Tuning a nanobody against ubiquitin-related modifier 1

The target, ubiquitin-related modifier 1 homolog: MSIENSEISVTIEFGGGAELLFNKKKRHEVNLPGVNEWTIQKLLFWITDNLLKERQELFIQGDTVRPGILVLINDIDWELLGESDYKIKSGDTILFISTLHGG

The starting binder, a 118-residue nanobody: QVQLQESGGGLVQAGGSLRLSCTTSGFIELFLLLSWFRQAPGEEREFVGRILPGDDLPRYADSVKGRFTISRDNAKNTFYLQMNSLKTEDTAVYYCAAKDYAYKRKYWGQGTQVTVSS

In silico complex, binder last:
């Protein structure tokens, strides 16, 4: 079967101070290589290898985001969409928001 | 225990406007994410829009973009859905939802009916 090797276009956004880990750049329009299935979990490792400029533990804990980070997929809380197992589609926007403890 | 309560639903003619309110029993600033969803009979719950407390750029579903506006009033612990140019397809039960900072717990209101007549 002749399938042209296509990339998945994804917008990655950071807010709430998380952008400080990425040289203050809030918005990253990136192409993910290959035709392999991309999950949020795989994206997290890709981000650490390709975008992260600071200490990894401020963004990732184990194989998921640090507990103080909110994740929205196309403006919807990833909790409603399968979290780390969500299968990324081309054109998706994924927002990582670092939170500060209130009060 | 945080509670959310919607109000402002009702019957309106197509082309009309309604303003929904969602009042929280706690401080609205303690939520990471404030959202509106809707559910028409026999359909799944549909995303309408959301706002982040530290970012005043609300985001909306394509079906309502340009017609609906989300805003908040921190002093009243309330956020709003202003619905303009209503269409019959906007008929649904509207739910507010919020996710808190401390425990990442999600809260839902009980819903308010909006009916748009032709």
């Amino acid at each position: 079967m002749s399938i042209e090797n296509s990339e998945i276009s994804v917008t990655i956004e950071f807010g709430g101070g998380a952008e400080l880990l990425f040289n203050k750049k809030k918005r990253h329009e990136v192409n993910l290589p290959g035709v392999n299935e991309w999950t949020i979990q795989k994206l997290l490792f890709w981000i650490t290898d390709n975008l992260l400029k600071e200490r990894q533990e401020l963004f990732i804990q184990g194989d998921t985001v640090r507990p103080g980070i909110l994740v929205l997929i196309n403006d919807i809380d990833w909790e409603l969409l399968g979290e780390s197992d969500y299968k990324i589609k081309s054109g998706d926007t994924i927002l990582f928001i670092s939170t500060l403890h209130g009060g | 225990q945080v509670q959310l309560q919607e109000s402002g639903g009702g019957l309106v003619q197509a082309g009309g406007s309604l303003r929904l309110s969602c009042t929280t029993s706690g401080f609205i600033e303690l939520f990471l994410l404030l959202s509106w969803f809707r559910q028409a009979p026999g359909e799944e719950r549909e995303f309408v829009g959301r706002i982040l407390p530290g970012d005043d750029l609300p985001r909306y579903a394509d079906s309502v973009k340009g017609r609906f506006t989300i805003s908040r009033d921190n002093a009243k612990n309330t956020f709003y859905l202003q619905m303009n140019s209503l269409k019959t397809e906007d008929t649904a039960v509207y739910y507010c939802a919020a996710k808190d900072y401390a425990y990442k717990r999600k809260y839902w209101g009980q819903g308010t009916q909006v009916t748009v007549s032709s």

The site on the target combined hydrophobic strand residues, including Leu70, Leu72 and Ile97, with an acidic stretch carrying Asp75, Asp77 and Glu79. At the start, the binder's Arg50 and Arg59 in CDR2, the second of its three binding loops, formed salt bridges with target Asp75, while its Lys99 in CDR3 paired with the other two acids. Numbering runs sequentially along each chain and follows no antibody scheme. All structures and binding outcomes here were predicted by computer, and none was measured.

The first step changed leucine 30 to tyrosine and leucine 32 to tyrosine in CDR1. Leu30 had no steady contact, while Leu32 rested against target Thr99. After these edits, the binder was predicted to bind far more loosely. It could not be placed reliably on the target, so no contacts explained the result, though the larger rings may have fitted the loop poorly.

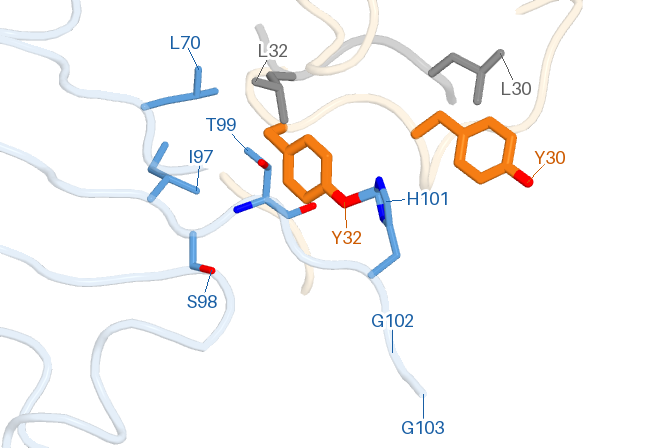
Leucines 30 and 32 to tyrosine near target Leu70, Ile97 and Thr99, with old side chains gray, new ones orange and target residues blue. Dashes in these pictures mark polar contacts in a single prediction; the text counts only contacts that most of the models share.

Again from the start, the next step changed glycine 54 to isoleucine in CDR2 and lysine 104 to leucine in CDR3. Gly54 had no lasting partner, and Lys104 only grazed target Pro67, Gly68 and Glu79. The modelled complex was far tighter, making this the best design so far. Leu104 settled against target Gly68, Ile69 and Leu70, Ile54 brushed target Gly16, and the binder's Leu32 reached target Ile97. Covering hydrophobic surface with leucine instead of a charged lysine plausibly helped, although neither edit was tested alone.

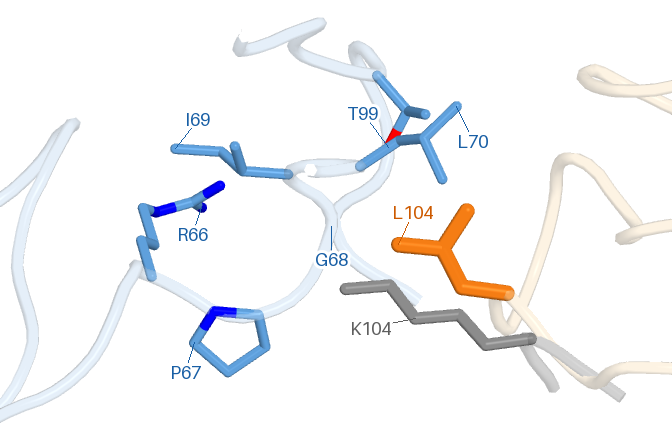
Lysine 104 to leucine, beside target Gly68, Ile69 and Leu70.

On that design, CDR3 received tyrosine 101 to lysine and lysine 106 to serine. Tyr101 had lain against target Thr99 and His101 and hydrogen-bonded to the Leu100 backbone; Lys106 had paired with target Asp77 and touched Leu80. Predicted affinity rose, and both edits were kept. Lys101 scarcely reached target Thr99, while Ser106 hydrogen-bonded to target Glu79. The contacts did not readily explain the gain, since both packing and a salt bridge were lost.

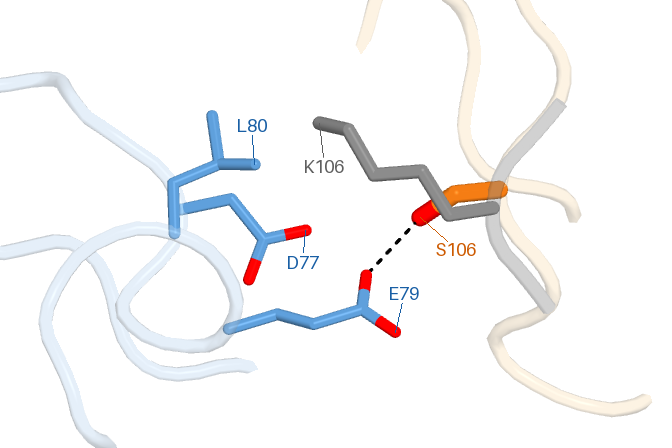
Lysine 106 to serine, beside target Asp77, Glu79 and Leu80.

Next came glutamate 29 to aspartate, leucine 32 to isoleucine, proline 53 to threonine and lysine 101 to arginine. Glu29 and Pro53 had no steady contacts, Leu32 touched target Leu70 and Ile97, and Lys101 grazed target Thr99. With these edits included, the binder was expected to outbind the best design so far, and it took over that role. Arg101 lay against target Thr99 with a backbone hydrogen bond, Ile32 kept only target Leu70, and the binder's Ile54 now met target Ile97. Asp29 and Thr53 stayed clear. Better seating along that edge of the site may explain the shared gain.

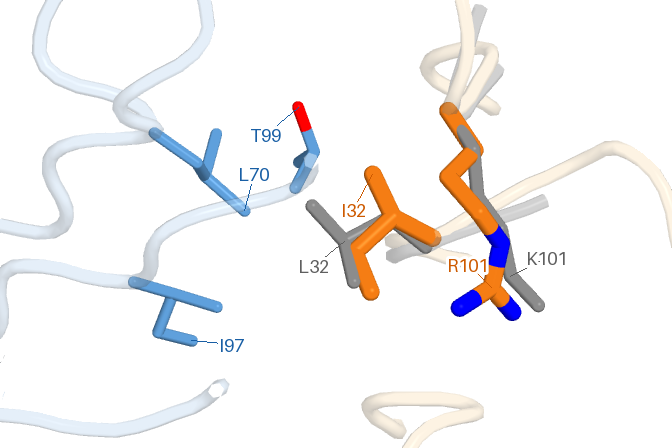
Leucine 32 to isoleucine and lysine 101 to arginine, with target Leu70, Ile97 and Thr99.

The following step changed arginine 50 to tyrosine, leucine 52 to isoleucine, lysine 99 to tyrosine and leucine 104 to isoleucine. Arg50 and Lys99 had held the target's acids, while Leu52 covered target Leu72 and Ile97, and Leu104 covered target Gly68 through Leu70. Afterward, predicted binding was far looser, and the edits were dropped. The nanobody adopted a different pose, with Tyr99 at target Gly15, Gly16 and Ile97, and Ile104 at target Glu13 and Lys26. Removing two positive charges probably released it from its earlier orientation.

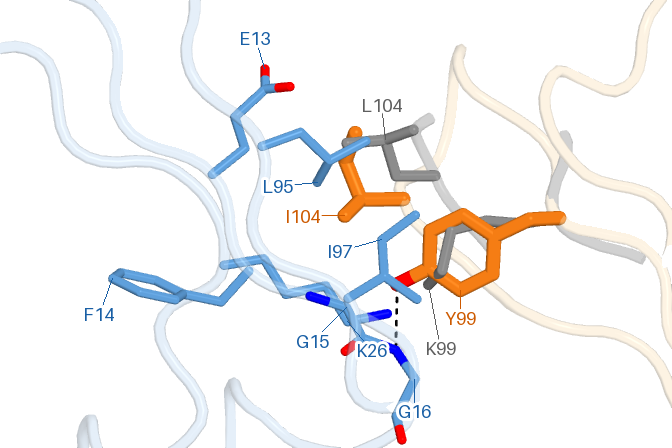
Leucine 104 to isoleucine and lysine 99 to tyrosine, with the binders superimposed near target Glu13, Gly16, Lys26 and Ile97.

Arginine 50 to tyrosine was then paired with arginine 101 to asparagine. The arginines had engaged target Asp75 and Thr99, respectively. The complex was predicted to be far looser than with the best design so far. Tyr50 touched target Leu72 and hydrogen-bonded to Asp75, while Asn101 kept the backbone bond but lost its packing. A neutral hydroxyl was probably a poor substitute for a positive charge beside the aspartate.

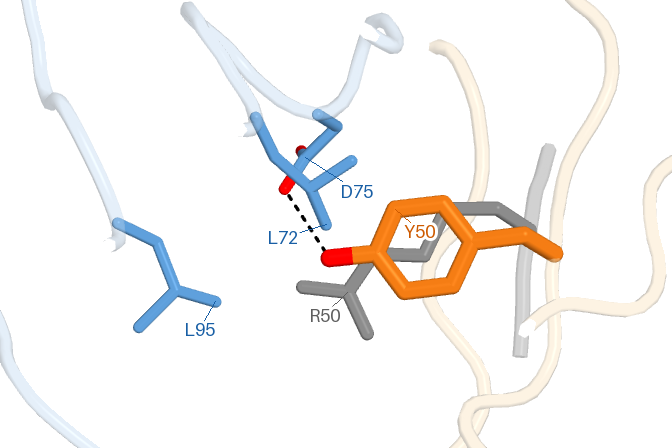
Arginine 50 to tyrosine, with target Leu72, Asp75 and Leu95.

Another step changed leucine 52 to tyrosine and arginine 59 to serine, both in CDR2. Leu52 had sat on target Leu72 and Ile97, and Arg59 had paired with target Asp75. The result was a large loss of predicted affinity. Ser59 offered that aspartate a hydrogen bond in place of a salt bridge, Tyr52 lost target Leu72, and the binder's Ile54 lost target Ile97. The missing charge, the bulky ring or both could have been responsible.

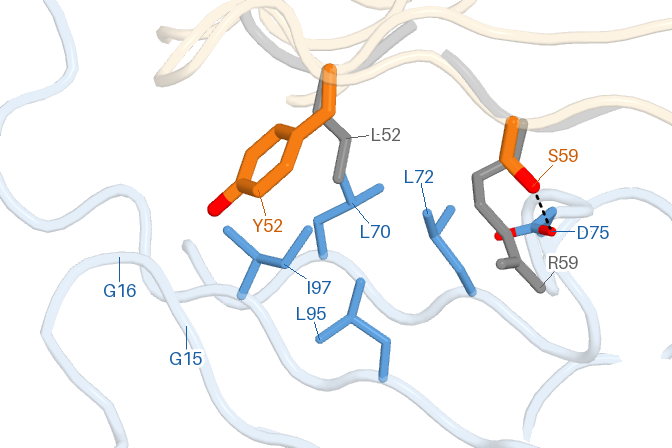
Leucine 52 to tyrosine and arginine 59 to serine, near target Leu72, Asp75 and Ile97.

Arginine 50 to glutamine came next, with serine 106 to aspartate. Arg50 had formed a salt bridge with target Asp75, and Ser106 a hydrogen bond with target Glu79. Carrying this pair, the binder was expected to fall far short of the best design so far. Gln50 bonded only to the backbone of target Asp75, while Asp106 sat close to target Asp77 and Glu79. Lost attraction and added repulsion likely compounded each other.

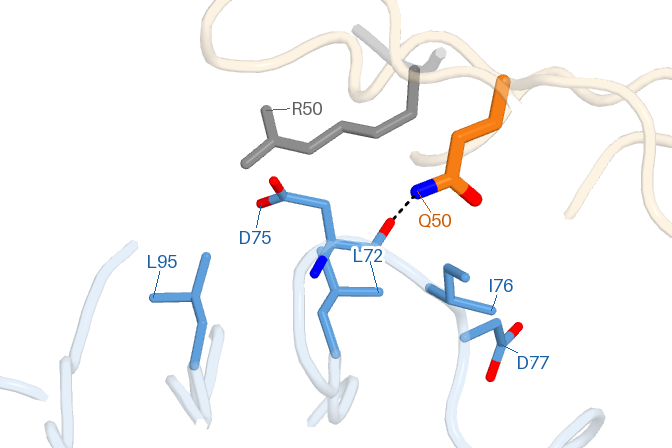
Arginine 50 to glutamine, near target Asp75, Ile76 and Asp77.

The next step combined isoleucine 32 to arginine, arginine 59 to asparagine, arginine 101 to alanine and leucine 104 to isoleucine. In that order, the old residues had contacted target Leu70, Asp75, Thr99 and the stretch from Gly68 to Leu70. After these edits, the binder was predicted to hold far more weakly. Arg32 gained target Ile97 and a bond to the Ser98 backbone, but Asn59 made no salt bridge, Ala101 hardly reached target Thr99, and Ile104 retained only target Gly68. Those scattered losses apparently outweighed the new contacts.

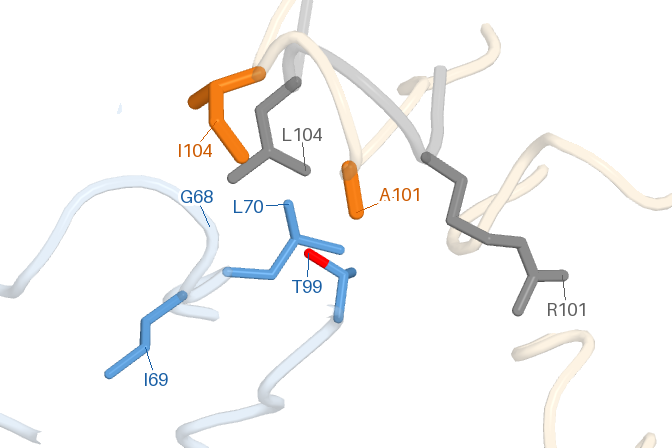
Leucine 104 to isoleucine and arginine 101 to alanine, with target Gly68, Ile69, Leu70 and Thr99.

In CDR3, arginine 101 to lysine was tried with alanine 102 to glutamate. Arg101 had leaned on target Thr99, and Ala102 had no steady partner. The modelled complex was about as tight as before, so the best design so far stood. Lys101 preserved the backbone hydrogen bond, which needs no particular side chain, and Glu102 stayed off the target, probably explaining why its charge was tolerated.

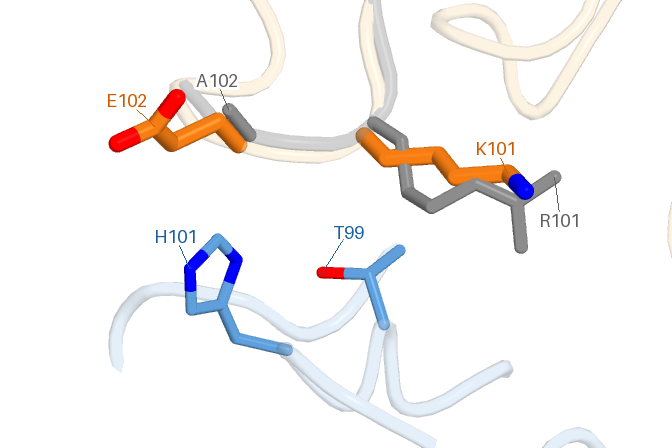
Arginine 101 to lysine and alanine 102 to glutamate, near target Thr99 and His101.

Then came arginine 59 to asparagine and lysine 99 to phenylalanine. Arg59 had paired with target Asp75, while Lys99 had lain across target Leu70 and bridged Asp77 and Glu79. Predicted affinity fell sharply. The pose changed, leaving Asn59 without a stable contact and Phe99 against target Gly15, Gly16 and Ile97. Both variants with a ring at position 99 had shifted this way, suggesting that the lysine helped set the binder's orientation.

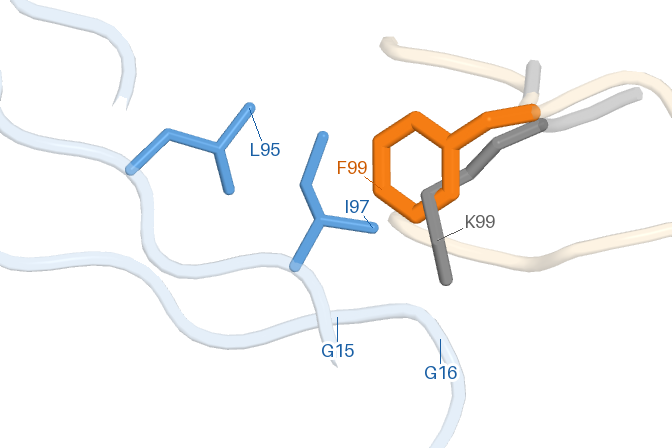
Lysine 99 to phenylalanine, with the binders superimposed near target Gly15, Gly16 and Ile97.

A further step changed isoleucine 32 to lysine, isoleucine 54 to asparagine, arginine 59 to asparagine and serine 106 to tryptophan. Their respective target partners had been Leu70, Ile97, Asp75 and Glu79. With this set, the binder was expected to underperform the best design so far by a wide margin. No dependable pose emerged, so the cause was uncertain, though the edits removed two hydrophobic side chains and a charge partner while adding considerable bulk.

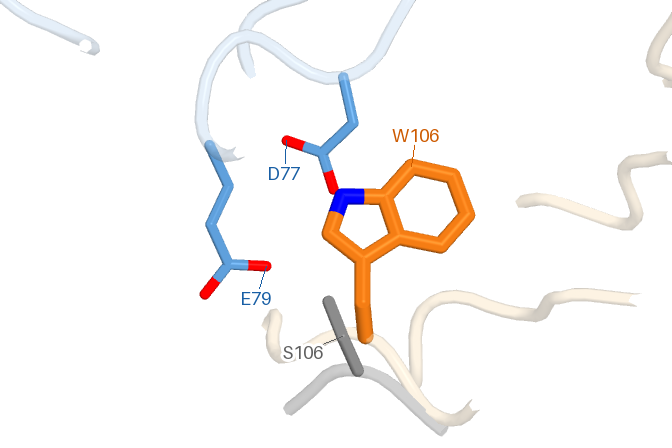
Serine 106 to tryptophan, overlaid on the earlier design's pose beside target Asp77 and Glu79.

Leucine 52 to phenylalanine was next combined with arginine 101 to proline. Leu52 had covered target Leu72 and Ile97, and Arg101 had met target Thr99. After the change, computed binding was much looser. Phe52 kept both partners and added target Leu95, Pro101 still engaged target Thr99, and the binder's Ile54 lost target Ile97. These contacts explained little; the ring may have crowded CDR2, or proline may have strained CDR3.

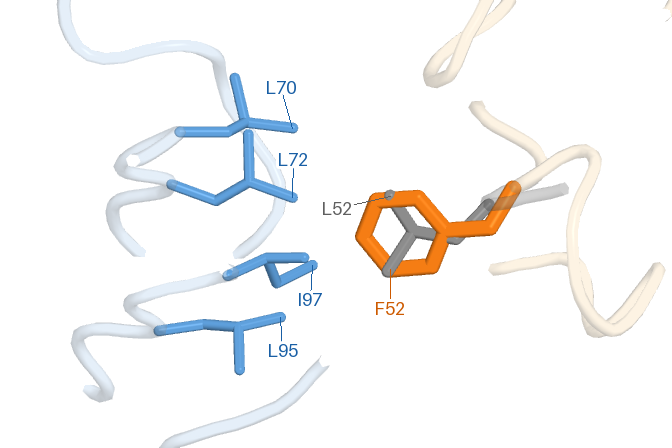
Leucine 52 to phenylalanine, among target Leu70, Leu72, Leu95 and Ile97.

Isoleucine 54 to phenylalanine followed, alongside alanine 102 to glutamate. Ile54 had touched target Ile97, while Ala102 was free of the target. The predicted complex was about as tight as with the best design so far, and neither edit was kept. Phe54 contacted target Gly16 and Ile97, Glu102 found no partner, and the binder's Leu33 lost target Asp77. Position 54 seemed to have room for a larger hydrophobic group.

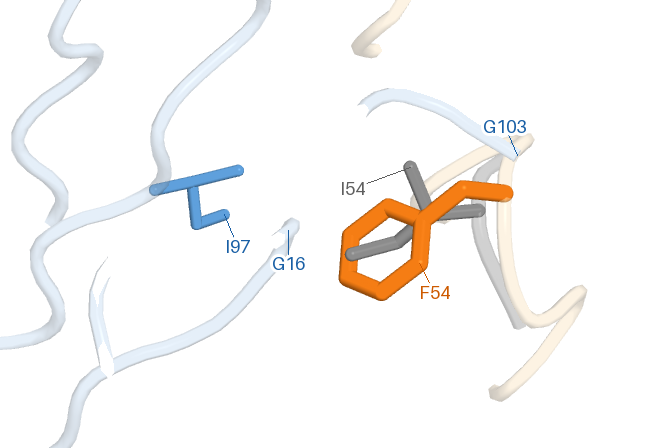
Isoleucine 54 to phenylalanine, near target Gly16, Ile97 and Gly103.

Another step changed arginine 50 to methionine and serine 106 to histidine, replacing partners of target Asp75 and Glu79. It brought a large drop in predicted affinity. His106 hydrogen-bonded to both target Asp77 and Glu79, while Met50 still touched target Asp75 but could form no salt bridge. Every variant lacking Arg50 had fared poorly, which pointed to its charge, though each carried other edits too.

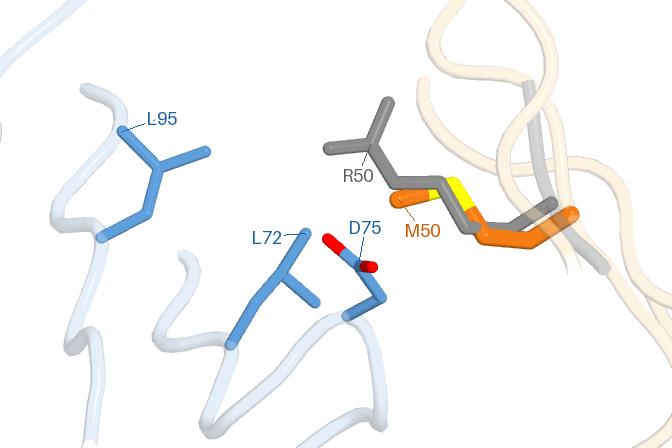
Arginine 50 to methionine, with target Leu72, Asp75 and Leu95.

Aspartate 55 to glutamate in CDR2 was then paired with alanine 102 to glutamate in CDR3. Neither old residue had a steady target contact. With both included, the binder was expected to track the best design so far closely, and it did not replace it. Neither glutamate engaged the target, which likely explained the small effect.

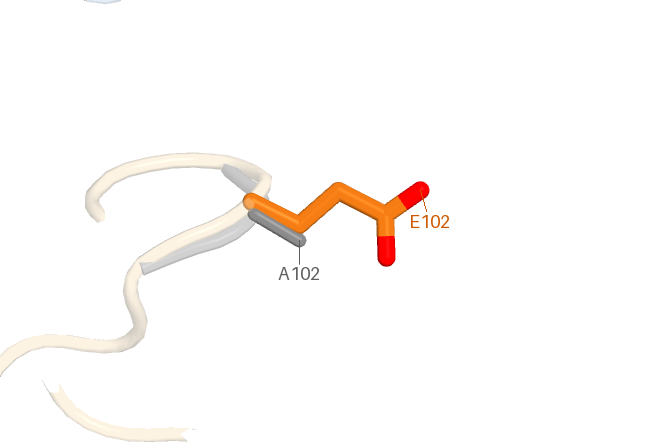
Alanine 102 to glutamate, with no target residue near enough to draw.

The best design overall came from the fourth step and was predicted to bind far more tightly than the start, with a confidently modelled interface. It carried Asp29, Ile32, Thr53, Ile54, Arg101, Leu104 and Ser106.

Its sequence: QVQLQESGGGLVQAGGSLRLSCTTSGFIDLFILLSWFRQAPGEEREFVGRILTIDDLPRYADSVKGRFTISRDNAKNTFYLQMNSLKTEDTAVYYCAAKDRAYLRSYWGQGTQVTVSS

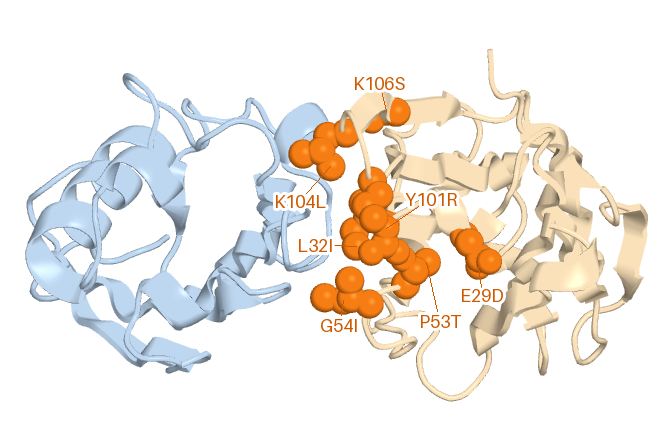
The final complex, with the target pale blue, the binder pale orange and side chains that differ from the start as orange spheres.

For this target, the predictions favored well-placed positive charges: binder Arg50 and Arg59 against target Asp75, and binder Lys99 against target Asp77 and Glu79. Around them they favored aliphatic packing, with binder Leu104 on target Gly68 through Leu70, and binder Ile32, Leu33, Leu52 and Ile54 across target Leu70, Leu72 and Ile97. The framework's Phe37, Phe47 and Trp108 covered target Ile76 and Leu80. On the binder, a small polar serine suited position 106, arginine or lysine served at 101, and position 54 accepted phenylalanine.

Because edits always came in groups, each position's role remained an inference. Still, the predictions argued against neutral replacements at binder positions 50, 59 and 99, even ones that hydrogen-bond, and against aromatic rings at 52 or an acid at 106. Extra negative charge appeared tolerable where it stayed clear of the target, as at binder position 102.